The target is antibiotic biosynthesis monooxygenase from Pseudomonas.

Target sequence: MSRQVKGRFGLGKLLLIQATAQQTATLHEQLLAAATATLRLPGCMVCQLHASRRSARHWIMRFEWLDQQALQLSIDKVLEPLLQQLFDSGALSALQVFGGPDAFPPADVLDDVEPI

Starting nanobody (VHH), numbered sequentially along the chain: QVQLQESGGGLVQAGGSLRLSCAGSGRNVRIYFAAWFRQAPGKEREFVSSINLRFGILVYRDSVKGRFTIARDNAANAVYLQMNSLKPEDTAVYYCAAKFGKDSNIYWGQGTQVTVSS

Backbone model:
């Protein structure tokens, strides 16, 4: 006799990342490496990096995790250390976090990006 | 409505093998992501393995690497966990979780008992 746990949504987050410098190739590669590392952690279902078509200084990272434990593991192991280092070194000027049930970035930001 | 069923648990001696299966039933039950978790009495549930078919990534808990293998069957509606070289510390109830198609929901099975005797 099977017992089915009701489905629930994964935890989704969008990070809007703004750089202080125009040159983006090294930063792009660092963000892509972080996305790949996050995907290899338990419970990360989606991690995608999108670069702005209109500005070489903007990216969106899109995440989806199984649950809060998976999200926290990704933050602790990969995202917080990398982003703190980049912010402290002056590579990043801003970080905005959107998602969960409550918030999404403006539609024009989403339309301005291309998938990895 | 999608339903998720686990099978393949049982009693085995240390050094033995078991294959667990996690199958979806119902319309359009193509699995794109699946994970196995386990929980022993008095312990927190812990991650064992996952397969991410969208990104082509397999993940294993360190303590099971080289002994356990996760794979999808040819129909893409079931995932299995091949467990070799079983140890008493692998004793637990094993749960699968899966995401189907574009459905935002994550489904959990009821669990299947694995008992490894010394």
């Amino acid at each position: 006799m099977s017992r089915q746990v009701k489905g629930r949504f994964g935890l989704g987050k969008l990070l809007l990342i703004q750089a202080t410098a125009q040159q983006t190739a090294t930063l792009h590669e660092q963000l892509l490496a972080a996305a790949t590392a996050t995907l290899r952690l338990p419970g990360c279902m989606v991690c995608q990096l999108h670069a702005s078509r209109r500005s070489a200084r903007h990216w969106i990272m899109r995440f989806e995790w199984l649950d809060q434990q998976a999200l926290q593991l990704s933050i602790d192991k990969v995202l917080e250390p990398l982003l703190q280092q980049l912010f402290d070194s002056g590579a990043l000027s801003a970080l905005q976090v959107f998602g969960g049930p409550d918030a999404f970035p403006p539609a024009d930001v989403l339309d301005d990006v291309e998938p990895i | 409505q999608v339903q998720l069923q686990e099978s393949g648990g049982g009693l085995v001696q240390a050094g033995g093998s078991l294959r667990l299966s996690c199958a979806g039933s119902g319309r359009n039950v193509r699995i794109y992501f699946a994970a196995w978790f386990r929980q022993a009495p008095g312990k927190e549930r812990e991650f064992v393995s996952s397969i991410n078919l969208r990104f082509g990534i397999l993940v294993y808990r360190d303590s099971v690497k080289g002994r356990f293998t996760i794979a999808r069957d040819n129909a893409a509606n079931a995932v299995y966990l091949q467990m070799n070289s079983l140890k008493p510390e692998d004793t637990a109830v094993y749960y699968c979780a899966a995401k189907f198609g574009k459905d935002s929901n994550i489904y959990w099975g009821q669990g299947t008992q694995v008992t490894v005797s010394s």

All structures and effects on binding below are computed, so treat them as presumably sensible guesses rather than measurements.

## Mutant 1: K99R + N105T + I106K

With K99R + N105T + I106K in CDR3, the mutant scores far below its parent, the starting design. In the parent, K99 forms a salt bridge with target E64, N105 grazes target R8 and F9, and I106 rests against target F9, G10, M45 and L66. The mutant cannot be placed reliably. Bringing lysine's charge to that nonpolar patch is a plausible cause, but the edits are not separated.

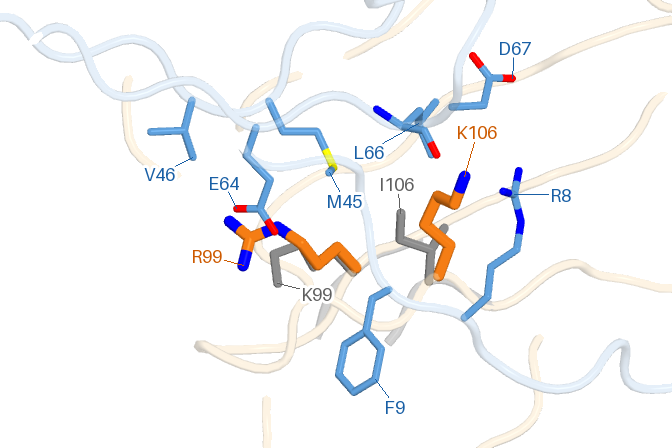
I106K and K99R, overlaid on the parent's pose near target M45, E64 and L66, with old side chains gray, new ones orange and target residues blue. Here and below, any dashes link polar atoms that lie close in one sampled model; the text follows the consensus of the predictions, so the two can differ.

## Mutant 2: F55W

F55W, in CDR2, is expected to reduce affinity sharply. The parent's phenylalanine lies against target L39, V46 and Q48, whereas tryptophan leaves the binding arrangement uncertain. Both are aromatic, so the larger double ring may simply fit this surface poorly.

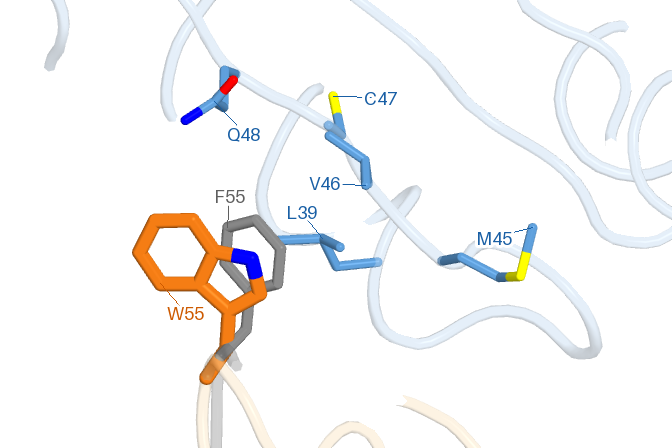
F55W, overlaid on the parent's pose beside target L39, V46 and Q48.

## Mutant 3: F55Y

With F55Y, the modelled interface improves. Tyrosine gives up the packing against target Q48, keeps that against L39 and V46, and adds a hydrogen bond to the backbone of target C47. It probably suits the site because it preserves phenylalanine's ring while offering a hydroxyl to the target's main chain. This mutant becomes the parent.

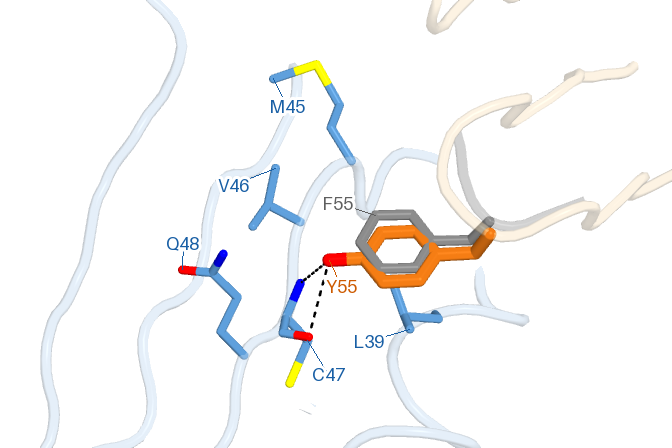
F55Y beside target L39, V46, C47 and Q48.

## Mutant 4: K99A + I106V + Y107V

K99A + I106V + Y107V is expected to enhance affinity. A99 loses the salt bridge to target E64 and only brushes M45. V106 lets go of target G10 but keeps M45, L66 and the backbone hydrogen bond with R8, while V107 loses a faint contact with target G7.

Elsewhere, binder S104 gains a hydrogen bond to target E64, and binder F33 now meets target G43. Smaller side chains may let the loops settle better, outweighing the lost salt bridge, though no single edit can take the credit. All three are carried forward.

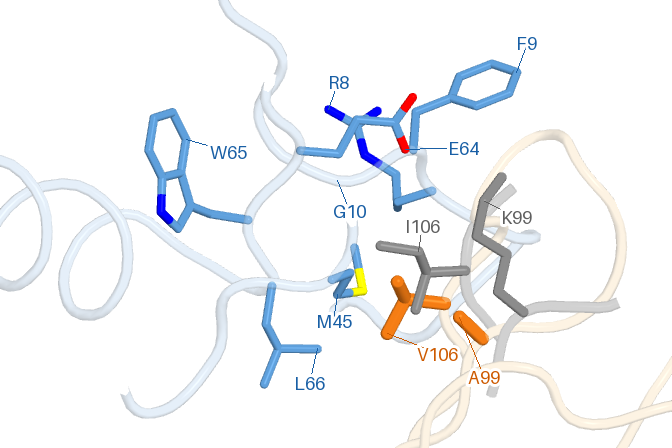
I106V and K99A near target R8, M45, E64 and L66.

## Mutant 5: F33Y + N52I + A99S

The modelled interface deteriorates severely with F33Y + N52I + A99S. In the parent, F33 covers target G43 and M45, N52 hydrogen-bonds to the M45 backbone, and A99 lightly touches the same residue. No dependable pose emerges for the mutant. Isoleucine's side chain cannot hydrogen-bond, which makes N52I a suspect, although the other edits may contribute.

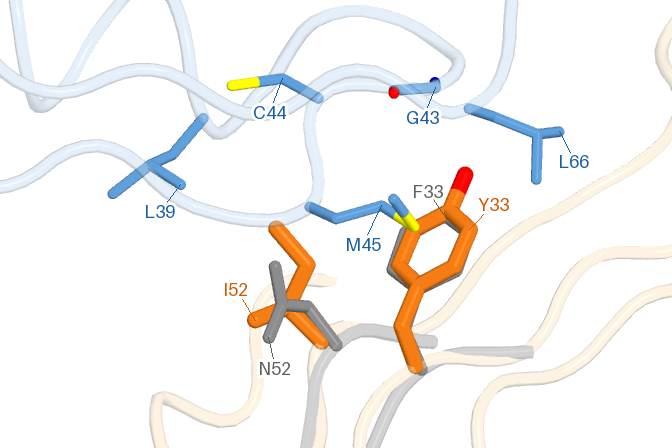
F33Y and N52I, overlaid on the parent's pose near target G43, C44 and M45.

## Mutant 6: A99F + D103E

The A99F + D103E mutant is expected to be a weaker binder than the parent. F99 presses against target M45, which alanine hardly reaches, and binder residue 103 trades a glancing contact with target E64 for one with F9. Added packing is thus no guarantee of a gain. The ring may crowd CDR3, but the contacts do not establish the cause.

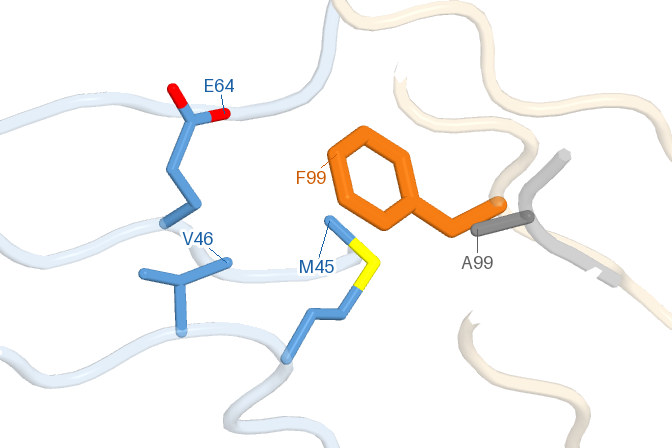
A99F beside target M45, V46 and E64.

## Mutant 7: S104G

S104G scores about level with the parent. Serine's hydrogen bond to target E64 disappears, and glycine merely skims target R8, F9 and G10. The bond apparently adds little, as often happens when water can satisfy the same polar groups. The parent keeps S104.

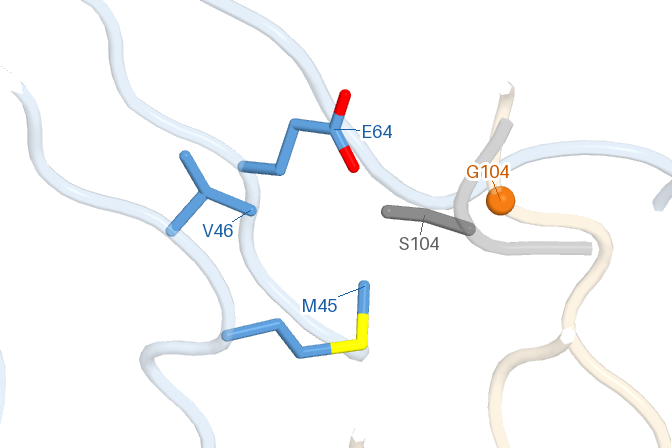
S104G near target M45, V46 and E64.

## Mutant 8: N28G + F33Y

N28G + F33Y, both in CDR1, scores above the parent. Binder residue 28 has no lasting contact with the target before or after. Y33 retains the packing against target G43 and M45 and adds a hydrogen bond to the G43 backbone, echoing F55Y. That bond is the visible explanation, although glycine could also help by reshaping the loop.

Both edits pass into the parent. Since Y33 is acceptable here, suspicion in mutant 5 shifts toward its companion edits.

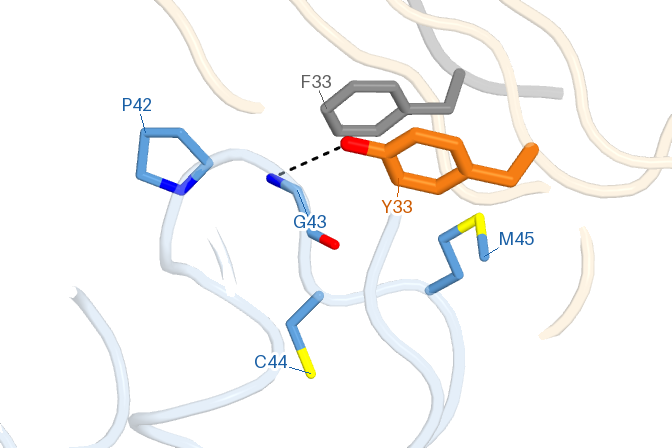
F33Y beside target P42, G43, C44 and M45.

## Mutant 9: Y33H + Y55F + S104A

Y33H + Y55F + S104A is expected to reduce affinity greatly. These edits remove the hydroxyls of residues that hydrogen-bond to target G43, C47 and E64, respectively, and the nanobody's placement becomes uncertain. Because S104G is neutral, losing the tyrosines seems the likelier cause.

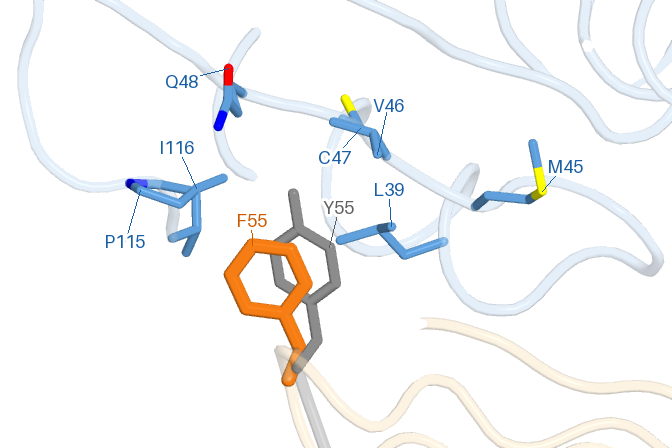
Y55F, overlaid on the parent's pose near target L39, V46 and C47.

## Mutant 10: Y33I + N52L

With Y33I + N52L, the design scores far below the parent. Binder Y33 and N52 hydrogen-bond to the target backbone at G43 and M45, and the mutant finds no convincing position. Aliphatic side chains can cover a surface but cannot satisfy its peptide groups, which may explain the loss.

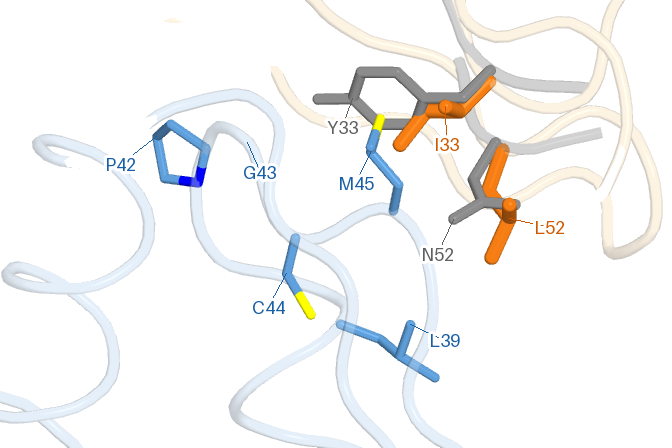
Y33I and N52L, overlaid on the parent's pose beside target G43, C44 and M45.

## Mutant 11: R54L

R54L leaves expected affinity essentially unchanged. Binder R54 sits close to target R62, another positive charge. Leucine removes that pairing and brushes target M45 and V46, while the pose shifts. The repulsion may be mild to begin with, or the shift may offset its removal. The edit is not kept.

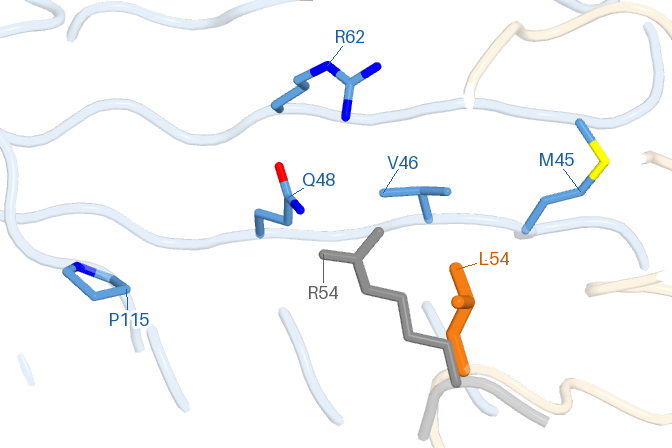
R54L near target M45, V46 and R62.

## Mutant 12: N105G

The modelled interface holds steady with N105G. Asparagine and glycine both make only light contact with target R8 and F9, suggesting that this side chain does little at the interface. The parent stays as it is.

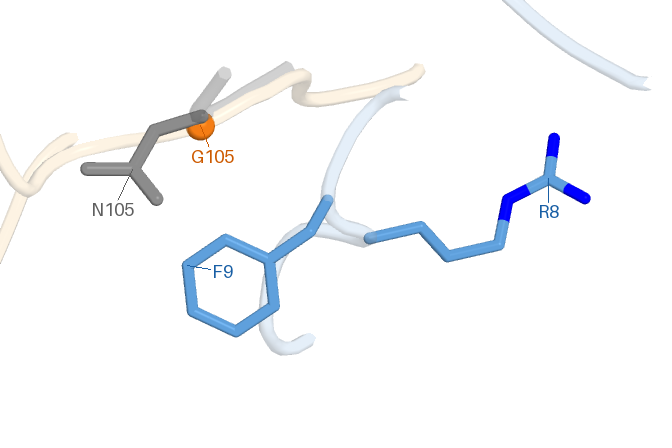
N105G beside target R8 and F9.

## Mutant 13: R54L + N105G

Together, R54L + N105G score much like the parent. L54 again replaces the like-charge pairing with target R62 by faint contacts with M45 and V46, and G105 still grazes target R8 and F9. These individually neutral edits show no hidden cooperation, and neither is carried forward.

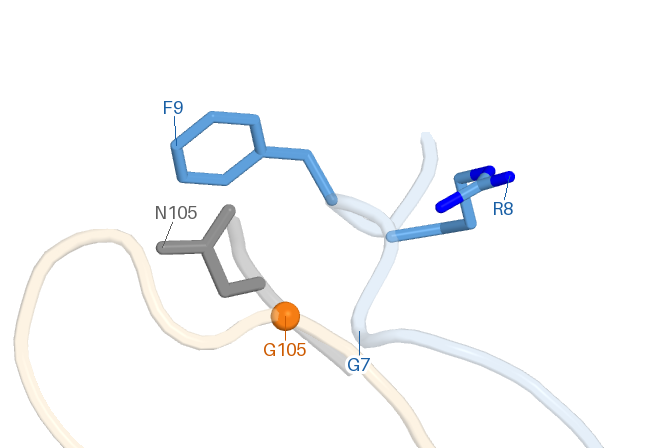
N105G near target G7, R8 and F9.

## Mutant 14: Y33E + I57V + D103E

Y33E + I57V + D103E is expected to give a much weaker binder. In the parent, Y33 covers target G43 and M45, I57 leans on target L39 and R40, and D103 just reaches target E64. The mutant's contacts are too uncertain to read. Exchanging a ring for a carboxylate, which is costly to bury, probably hurts, and shortening residue 57 may add to the loss.

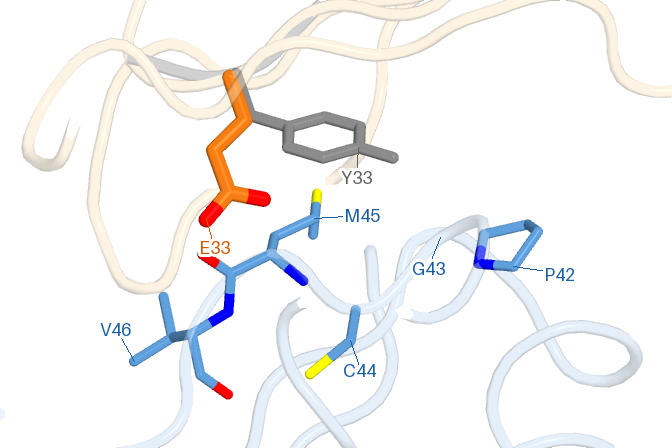
Y33E, overlaid on the parent's pose near target P42, G43 and M45.

## Mutant 15: Y33D + I57V + N105D

With Y33D + I57V + N105D, the modelled interface deteriorates drastically. No trustworthy arrangement replaces the parent's contacts, from Y33 to target G43 and M45, from I57 to target L39 and R40, and faintly from N105 to target R8 and F9. This mutant shares both an acidic residue 33 and I57V with the previous one, so their effects remain entangled.

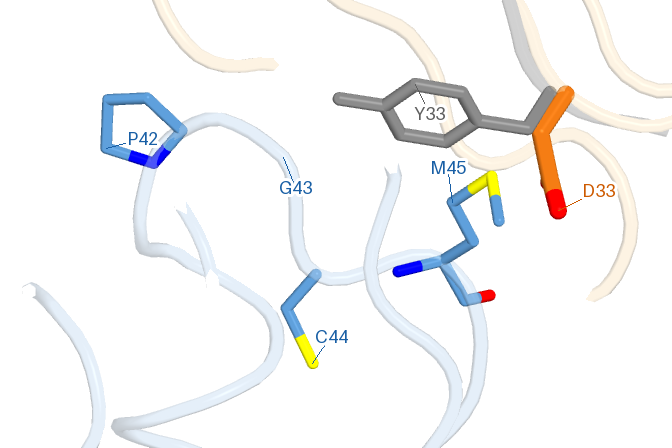
Y33D, overlaid on the parent's pose beside target G43, C44 and M45.

## Mutant 16: Y32R + I57Y + V106K

The Y32R + I57Y + V106K mutant scores far below the parent. Binder Y32 lies against target V46 and hydrogen-bonds to E64, whereas R32 makes no sustained contact. Y57 still meets target L39 and R40. K106 keeps target M45 and L66, adding packing against F9 and a hydrogen bond to its backbone.

Other changes look favorable: binder N52 gains a bond to the target C44 backbone, binder V59 reaches target L41, and binder R54 is no longer near target R62. Losing the Y32 contacts, or holding a charge against a nonpolar patch, may outweigh all of these.

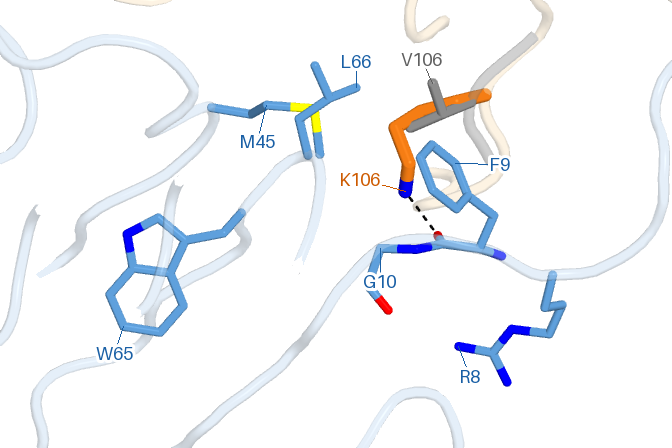
V106K beside target F9, M45 and L66.

## Mutant 17: Y33V

On its own, Y33V is expected to reduce affinity steeply. Tyrosine spans target G43 and M45 and bonds to the G43 backbone, but with valine the complex is poorly defined. This edit isolates position 33. Since phenylalanine supports a pose in earlier parents, the missing ring probably matters beyond the missing hydroxyl.

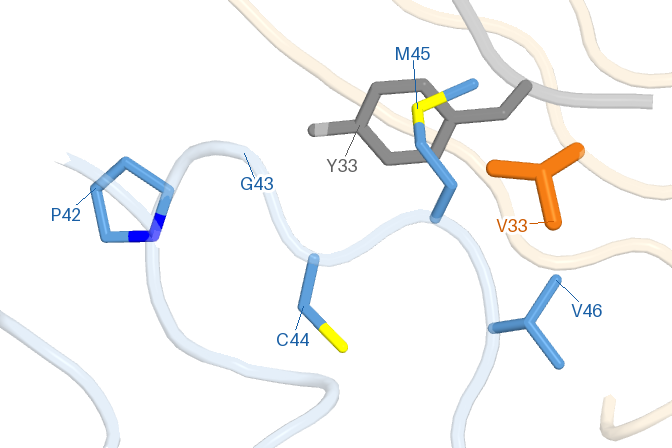
Y33V near target P42, G43 and M45.

## Mutant 18: N52Y

N52Y scores far below the parent. Asparagine hydrogen-bonds to the backbone of target M45, while the tyrosine mutant cannot be positioned with any certainty. Together with the mutants containing N52I and N52L, this suggests that the site needs a side chain that is both compact and polar.

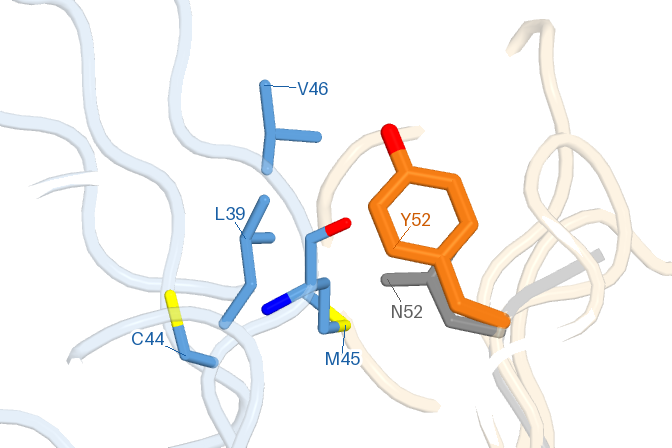
N52Y, overlaid on the parent's pose near target L39, C44 and M45.

## The final design and what the target wants

The best design is mutant 8, which carries N28G + F33Y + F55Y + K99A + I106V + Y107V. It scores far above the starting nanobody, and its interface is predicted with moderate confidence.

Final sequence: QVQLQESGGGLVQAGGSLRLSCAGSGRGVRIYYAAWFRQAPGKEREFVSSINLRYGILVYRDSVKGRFTIARDNAANAVYLQMNSLKPEDTAVYYCAAAFGKDSNVVWGQGTQVTVSS

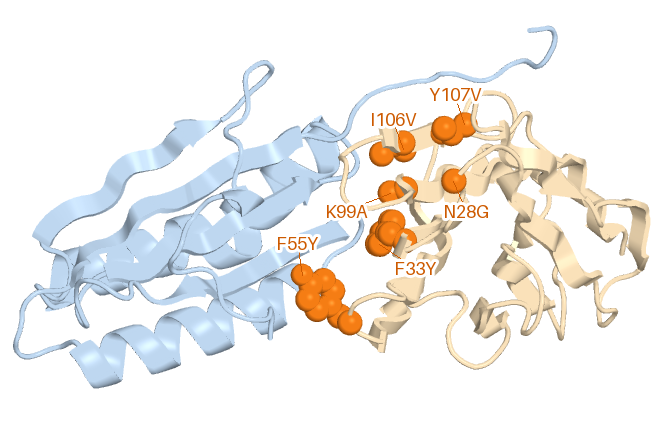
The whole final complex, with the target pale blue, the binder pale orange and side chains that differ from the start as orange spheres.

The predictions favor a binder that covers the target from L39 to C47 while hydrogen-bonding to its backbone. Tyrosines at binder positions 33 and 55 do both, bonding to target G43 and C47, and a compact asparagine at binder position 52 bonds to target M45. Alongside them, binder Y32 engages target V46 and E64.

Nonpolar side chains complete the modelled interface: binder I57 and V59 around target L39 and R40, binder F47 on target P42, binder F37 on target L66, and binder V106 on target M45 and L66. The smaller CDR3 residues A99, V106 and V107 are favored as a set, while binder positions 54, 104 and 105 appear indifferent to the single edits tried.

The predictions argue most directly against valine at binder position 33, tyrosine at 52 and tryptophan at 55. Combined edits also caution, less conclusively, against histidine, isoleucine or an acid at 33, aliphatic residues at 52, bulk at 99, and positive charge at 32 or 106.